The target is a protein adenylyltransferase from Methanocorpusculum sp.

Target sequence: MRDHVLSLLAEHIQEIRTRFGIDTLQLFGSVSRGEDTPLSDIDLLYTFQPGALSLEHVAGLEDYLEDLFERRVDLVSRKWINPYFRDTVLREAISV

Starting nanobody, numbered sequentially along the chain: EVQLVESGGGLVQAGGSLRLSCVASGIINNKYFLAWYRQPPGNERDWVATIFRERIDYADSVKGRFTVSRDNAKNTLYLQMNSLEPEDTATYYCWDKNRKIWGQGTLVTVSS

Folding the sequences together gives this model.
Amino acid sequence: MRDHVLSLLAEHIQEIRTRFGIDTLQLFGSVSRGEDTPLSDIDLLYTFQPGALSLEHVAGLEDYLEDLFERRVDLVSRKWINPYFRDTVLREAISV
Amino acid sequence: EVQLVESGGGLVQAGGSLRLSCVASGIINNKYFLAWYRQPPGNERDWVATIFRERIDYADSVKGRFTVSRDNAKNTLYLQMNSLEPEDTATYYCWDKNRKIWGQGTLVTVSS
């Protein structure tokens, strides 16, 4: 699933950046580790372009990606990573 | 608070069929990650199938015999079970991952 997800993200990254004000997008979690199951979410880290911060953009991006993948997507702000998990998350993250 | 209620369980002979229903008291459409699980007597709850958007996934043990469908107008998730085997005997539960709620379950007993 990892390579499929990364391929689709790369294909759509320009639309994601333009439409939702996203600067960077990274894959992490069970999919990035190749440990995913049919029950797994797709975990993504994001940052906003300067001045593009919007909860509406995050909600829209989530819906867009869930349509694209037909899987649950968990969007986490890179700025707001839980400190307990931060090192693990950043170590396994794969940039789009 | 949304509730899920399963029905359609019962006693059936091996080779038989049953259709289970899971009726939600709130909206369950293609934006909800829904699943069927089952708990055989004396065992842990096992995953059976998931539906999200138009994607449906099945456990290997039920592929080709079970079919999931959703009726958005009725807020109902279905599990059509064909070619039932004694090993399919379990309490069947529906699950809504978005709301993190389970139904109460419906018992299916498959006799040999």

All structures and binding effects here are computed predictions; none are measurements.

Is the nanobody with Arg53Tyr + Arg55Leu + Asp57Thr predicted to be a poorer binder than the starting design?

Result: Yes, far poorer, so the start remains the working design. In its CDR2 loop, Arg53 forms salt bridges with the target's Asp63, Glu66 and Asp67, Arg55 rests against Glu70 and Arg71, and Asp57 touches Pro38. The variant has no reliable placement, and no single substitution can be blamed.

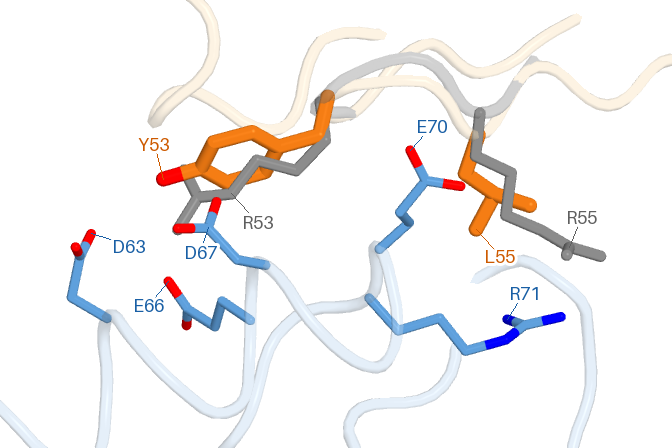
Arg53Tyr and Arg55Leu overlaid on the earlier pose, with old side chains gray, new ones orange, and target residues, including Asp63, Glu66 and Arg71, blue. Each close-up shows one of several predicted models, with close polar atoms joined by dashes; some don't hold up in repeat predictions, and the text doesn't count them.

With Phe52Tyr, would you expect a stronger or weaker binder?

Result: Much weaker, by prediction. The binder's Phe52 nestles among the target's Glu66, Glu70, Arg71 and Arg72. Tyrosine adds only a hydroxyl, yet the binding mode becomes uncertain, perhaps because this spot cannot accommodate the extra polar group.

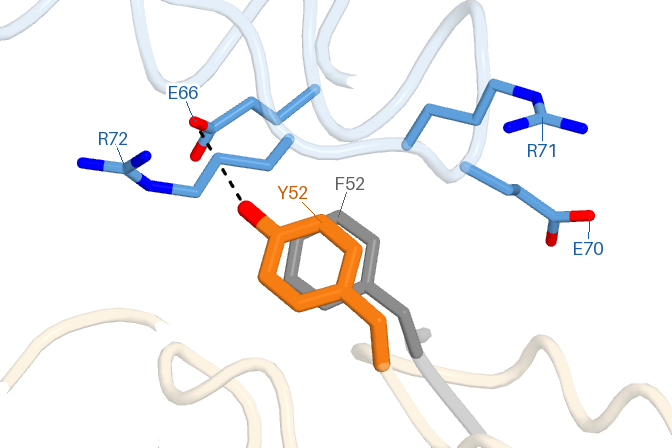
Phe52Tyr beside target Glu66, Glu70, Arg71 and Arg72.

What does Arg55Tyr do to the modelled strength of the complex?

Result: It weakens it greatly. Arg55 lies close to the target's Arg71, so removing a positive charge might seem helpful. But the tyrosine variant finds no convincing position, suggesting that arginine's fit against target Glu70 and Arg71 outweighs any repulsion.

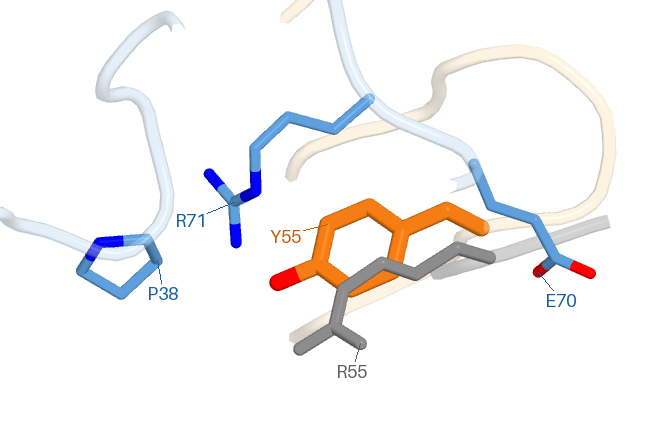
Arg55Tyr with target Pro38, Glu70 and Arg71.

Does the Lys97Leu variant retain less predicted affinity than the working design?

Result: Yes, far less. Lys97, in CDR3, forms a salt bridge with target Asp41 and a hydrogen bond to the backbone of target Leu39. Leucine's side chain can make neither, which probably explains why the complex is no longer well defined.

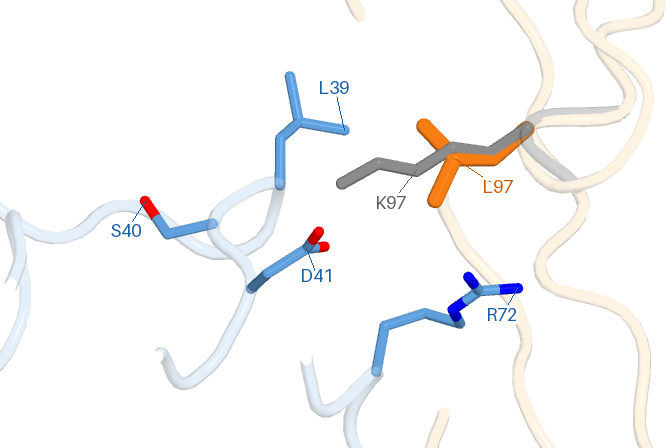
Lys97Leu overlaid on the earlier pose, near target Leu39, Asp41 and Arg72.

What verdict would you give Arg55Trp?

Result: Unfavourable; predicted binding falls sharply. As with tyrosine, no dependable arrangement replaces the contacts with target Glu70 and Arg71. A rigid ring seems a poor stand-in for arginine's long, flexible chain.

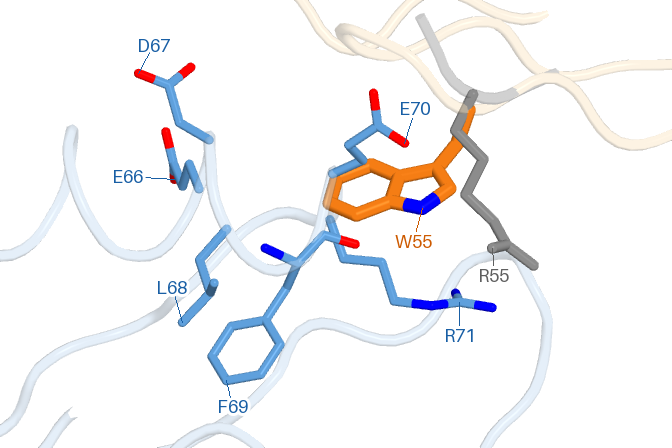
Arg55Trp overlaid on the earlier pose, along target residues Glu66 through Arg71.

Is the Arg53Thr variant a poorer binder than the working design?

Result: Yes, it is predicted to be poorer. Threonine touches target Glu70 but gives up arginine's salt bridges to the acidic helix. The binder's Lys31 gains a bridge to target Asp67, while its Glu54 loses a backbone hydrogen bond to Glu70. The losses apparently outweigh the gain.

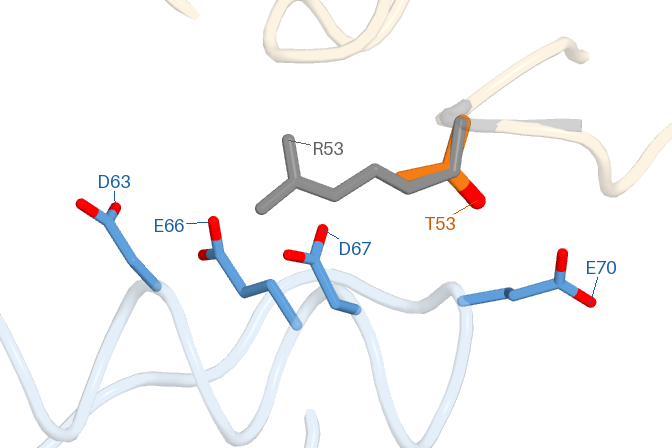
Arg53Thr facing target Asp63, Glu66, Asp67 and Glu70.

Would Phe52Arg + Arg55Tyr + Asn98Asp make a stronger or weaker binder?

Result: Far weaker in the prediction. Both residues lying against target Arg71 change, as does CDR3's Asn98, which hydrogen-bonds to target Arg72. The new contacts cannot be trusted, and since Arg55Tyr is damaging alone, we learn little about its companions.

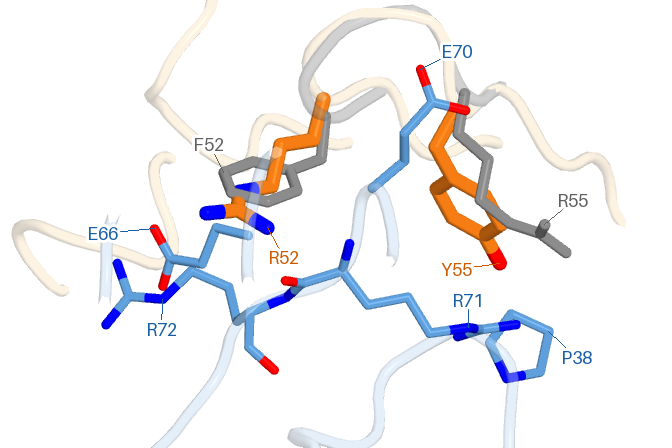
Phe52Arg and Arg55Tyr overlaid on the earlier pose, near target Glu70, Arg71 and Arg72.

How does Arg53Trp affect the strength of the complex?

Result: It weakens the modelled complex severely, leaving no clear binding mode. A bulky neutral ring cannot pair with the charges on target Asp63, Glu66 and Asp67 as arginine does, and it may also crowd the helix.

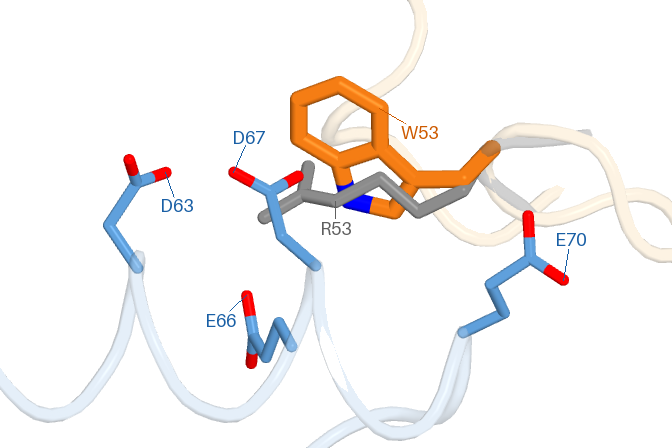
Arg53Trp overlaid on the earlier pose, beside target Asp63, Glu66 and Asp67.

Does Phe52Met + Arg55Ala + Asp57Glu leave less predicted affinity than the working design has?

Result: Yes, much less, and the nanobody's placement is unresolved. Losing the ring at 52 and most of the side chain at 55 plausibly strips packing from target Glu70 and Arg71, though the longer acid beside target Pro38 could contribute too.

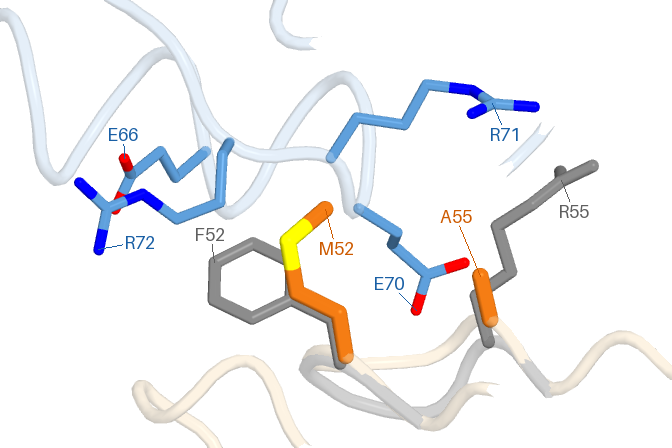
Phe52Met and Arg55Ala overlaid on the earlier pose, with target Glu66, Glu70, Arg71 and Arg72.

What is your verdict on Leu34Met + Glu54Arg + Asn98Ser?

Result: Unfavourable; computed binding drops steeply. In the working design, Leu34 has no steady target contact, Glu54 makes a backbone hydrogen bond to target Glu70, and Asn98 bonds to target Arg72. Arginine looks a natural partner for the nearby acids, but there is no reliable structure to explain the drop.

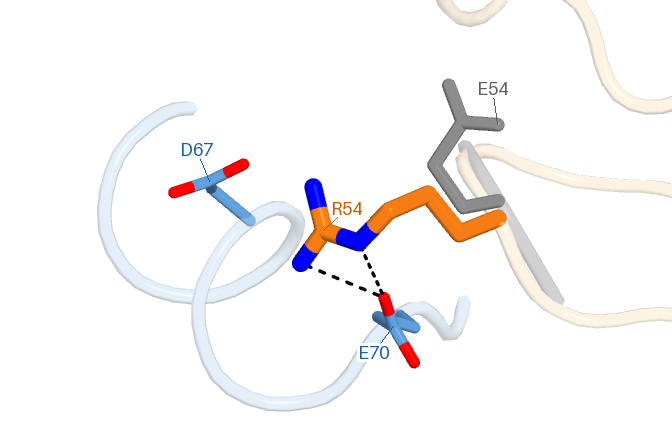
Glu54Arg near target Asp67 and Glu70.

Is the Asn29Asp + Phe33Val + Leu34Met variant predicted to bind more poorly than the working design?

Result: Yes, far more poorly, with no settled position on the target. Of these CDR1 residues, only Phe33 makes steady contact, against target Leu39 and Arg72. Valine may be too short to replace it, although its effect is not isolated.

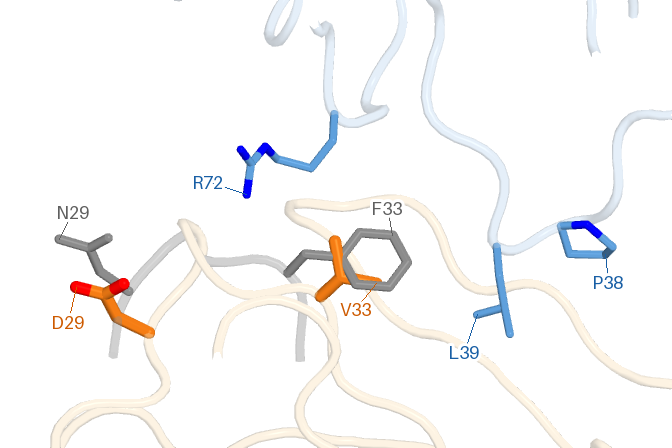
Phe33Val and Asn29Asp with target Pro38, Leu39 and Arg72.

Would you call the Phe33Leu + Thr50Val + Glu54Leu variant a stronger or weaker binder?

Result: Stronger, by prediction, and it becomes the working design. Leu33 keeps the contact with target Arg72 but lets go of Leu39. Val50 now presses against that leucine, which threonine only grazed, while Leu54 just brushes target Glu70.

Nearby, the binder's Arg55 trades packing against Glu70 for hydrogen bonds to the target backbone at Pro38 and Glu70, and Arg53 shifts its packing from Glu70 to Asp67. A better hydrophobic match for Leu39 may help, but the three substitutions share the credit.

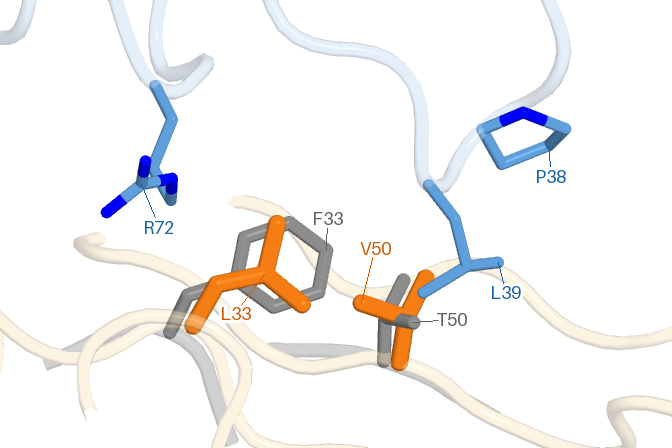
Phe33Leu and Thr50Val with target Pro38, Leu39 and Arg72.

What does Phe52His + Arg53Asn + Arg55Asn do to the complex?

Result: It greatly weakens predicted binding and leaves the geometry in doubt. Histidine is more polar than phenylalanine, and the short asparagines probably cannot reach the target's acidic helix or the backbone of its Pro38 as the arginines do.

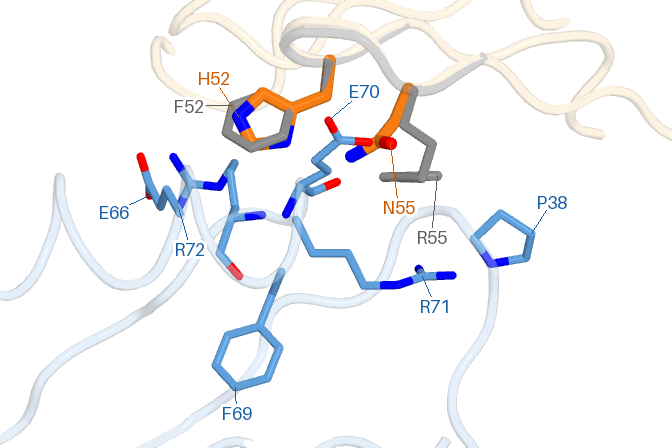
Arg55Asn and Phe52His overlaid on the earlier pose, near target Pro38, Glu70 and Arg71.

Does the Val50Thr variant retain less predicted affinity than the working design?

Result: Yes, far less, with no trustworthy placement. This reversal swaps a methyl for a hydroxyl beside target Leu39, supporting the idea that a nonpolar contact matters there. The starting design tolerates threonine, perhaps because its Phe33 also covers Leu39.

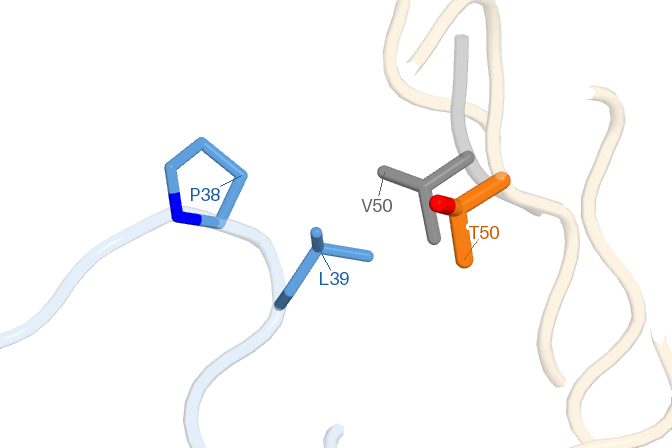
Val50Thr beside target Pro38 and Leu39.

How would you judge Leu33Gln + Leu54Arg + Asn98Ser?

Result: Unfavourable; predicted binding goes down a long way. Arg54 gains salt bridges with target Asp67 and Glu70, and Gln33 still meets target Arg72. However, Ser98 loses asparagine's hydrogen bond and most of its contact with Arg72, and the binder's Lys97 stops leaning on that residue. The new bridges apparently cannot offset the other changes.

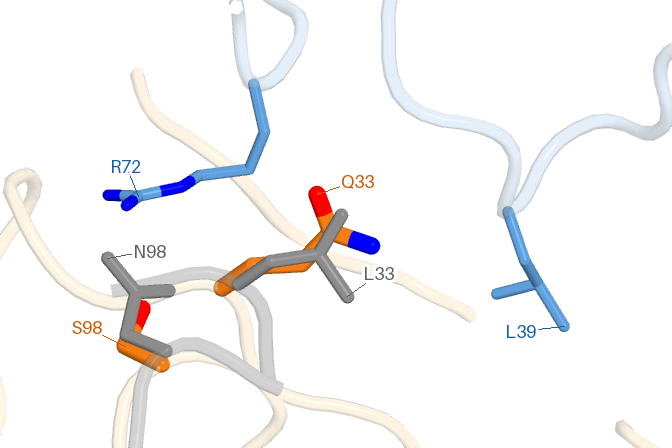
Leu33Gln and Asn98Ser with target Leu39 and Arg72.

Is the Arg53Val variant a poorer binder than the working design?

Result: No, it is predicted to be better, and the substitution is carried forward. Valine gives up arginine's salt bridges and settles against target Glu70. Meanwhile the binder's Lys31 engages the target helix more fully, adding a bridge to Asp67, packing against Glu66 and a hydrogen bond to the backbone of Asp63.

A small residue may leave room for Lys31. Size alone cannot be the reason, since threonine loses ground here; valine's nonpolar character or the substitutions adopted since that trial could make the difference.

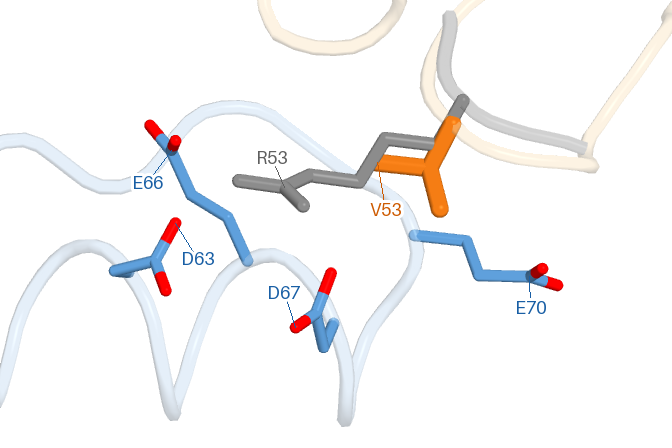
Arg53Val facing target Asp63, Glu66, Asp67 and Glu70.

With Asn98Ser alone, would you expect a stronger or weaker binder?

Result: Much weaker, as modelled. Asn98 lies against target Arg72, which the shorter serine hardly reaches. The binder's Lys31 also loses its hydrogen bond to target Asp63 and its packing against Glu66. This substitution may therefore contribute to both earlier losses that include it.

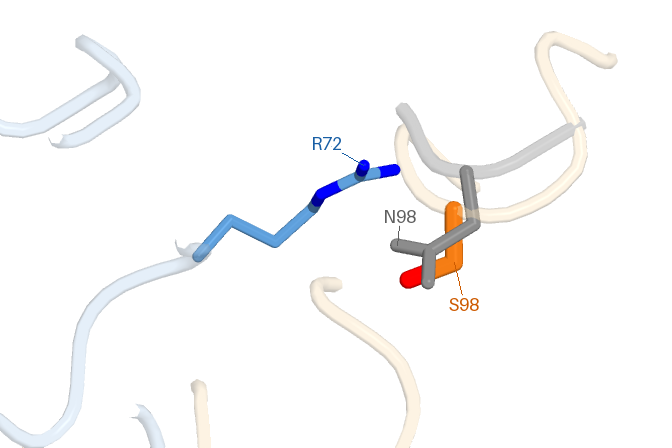
Asn98Ser beside target Arg72.

The best design overall carries Phe33Leu + Thr50Val + Arg53Val + Glu54Leu. It is predicted to bind far better than the start, with a confidently modelled interface.

Final sequence: EVQLVESGGGLVQAGGSLRLSCVASGIINNKYLLAWYRQPPGNERDWVAVIFVLRIDYADSVKGRFTVSRDNAKNTLYLQMNSLEPEDTATYYCWDKNRKIWGQGTLVTVSS

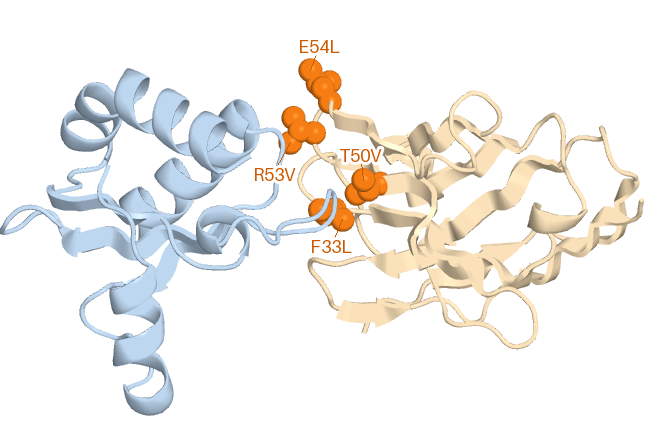
The final complex, with the target pale blue, the binder pale orange and side chains that differ from the start as orange spheres.

So what does this target want? At its Pro38 and Leu39, the predictions favour nonpolar cover from the binder's framework Trp47 and Val50, with Lys97 supplying a positive charge for target Asp41. Along the target loop from Glu70 to Arg72, they favour Phe52's plain aromatic ring, Arg55's reach and hydrogen bonds, and Leu33 and Asn98 against Arg72, while Leu54 makes a backbone hydrogen bond to Glu70 in the final model. At the acidic helix, they favour a positive Lys31 alongside a compact, nonpolar Val53.

The predictions argue against aromatic rings at binder position 55, tryptophan at 53, tyrosine at 52, leucine at 97, serine at 98, and threonine at 50 once Leu33 and Leu54 are in place. They also caution against chasing salt bridges: here a design can gain them and fare worse, or give some up and improve.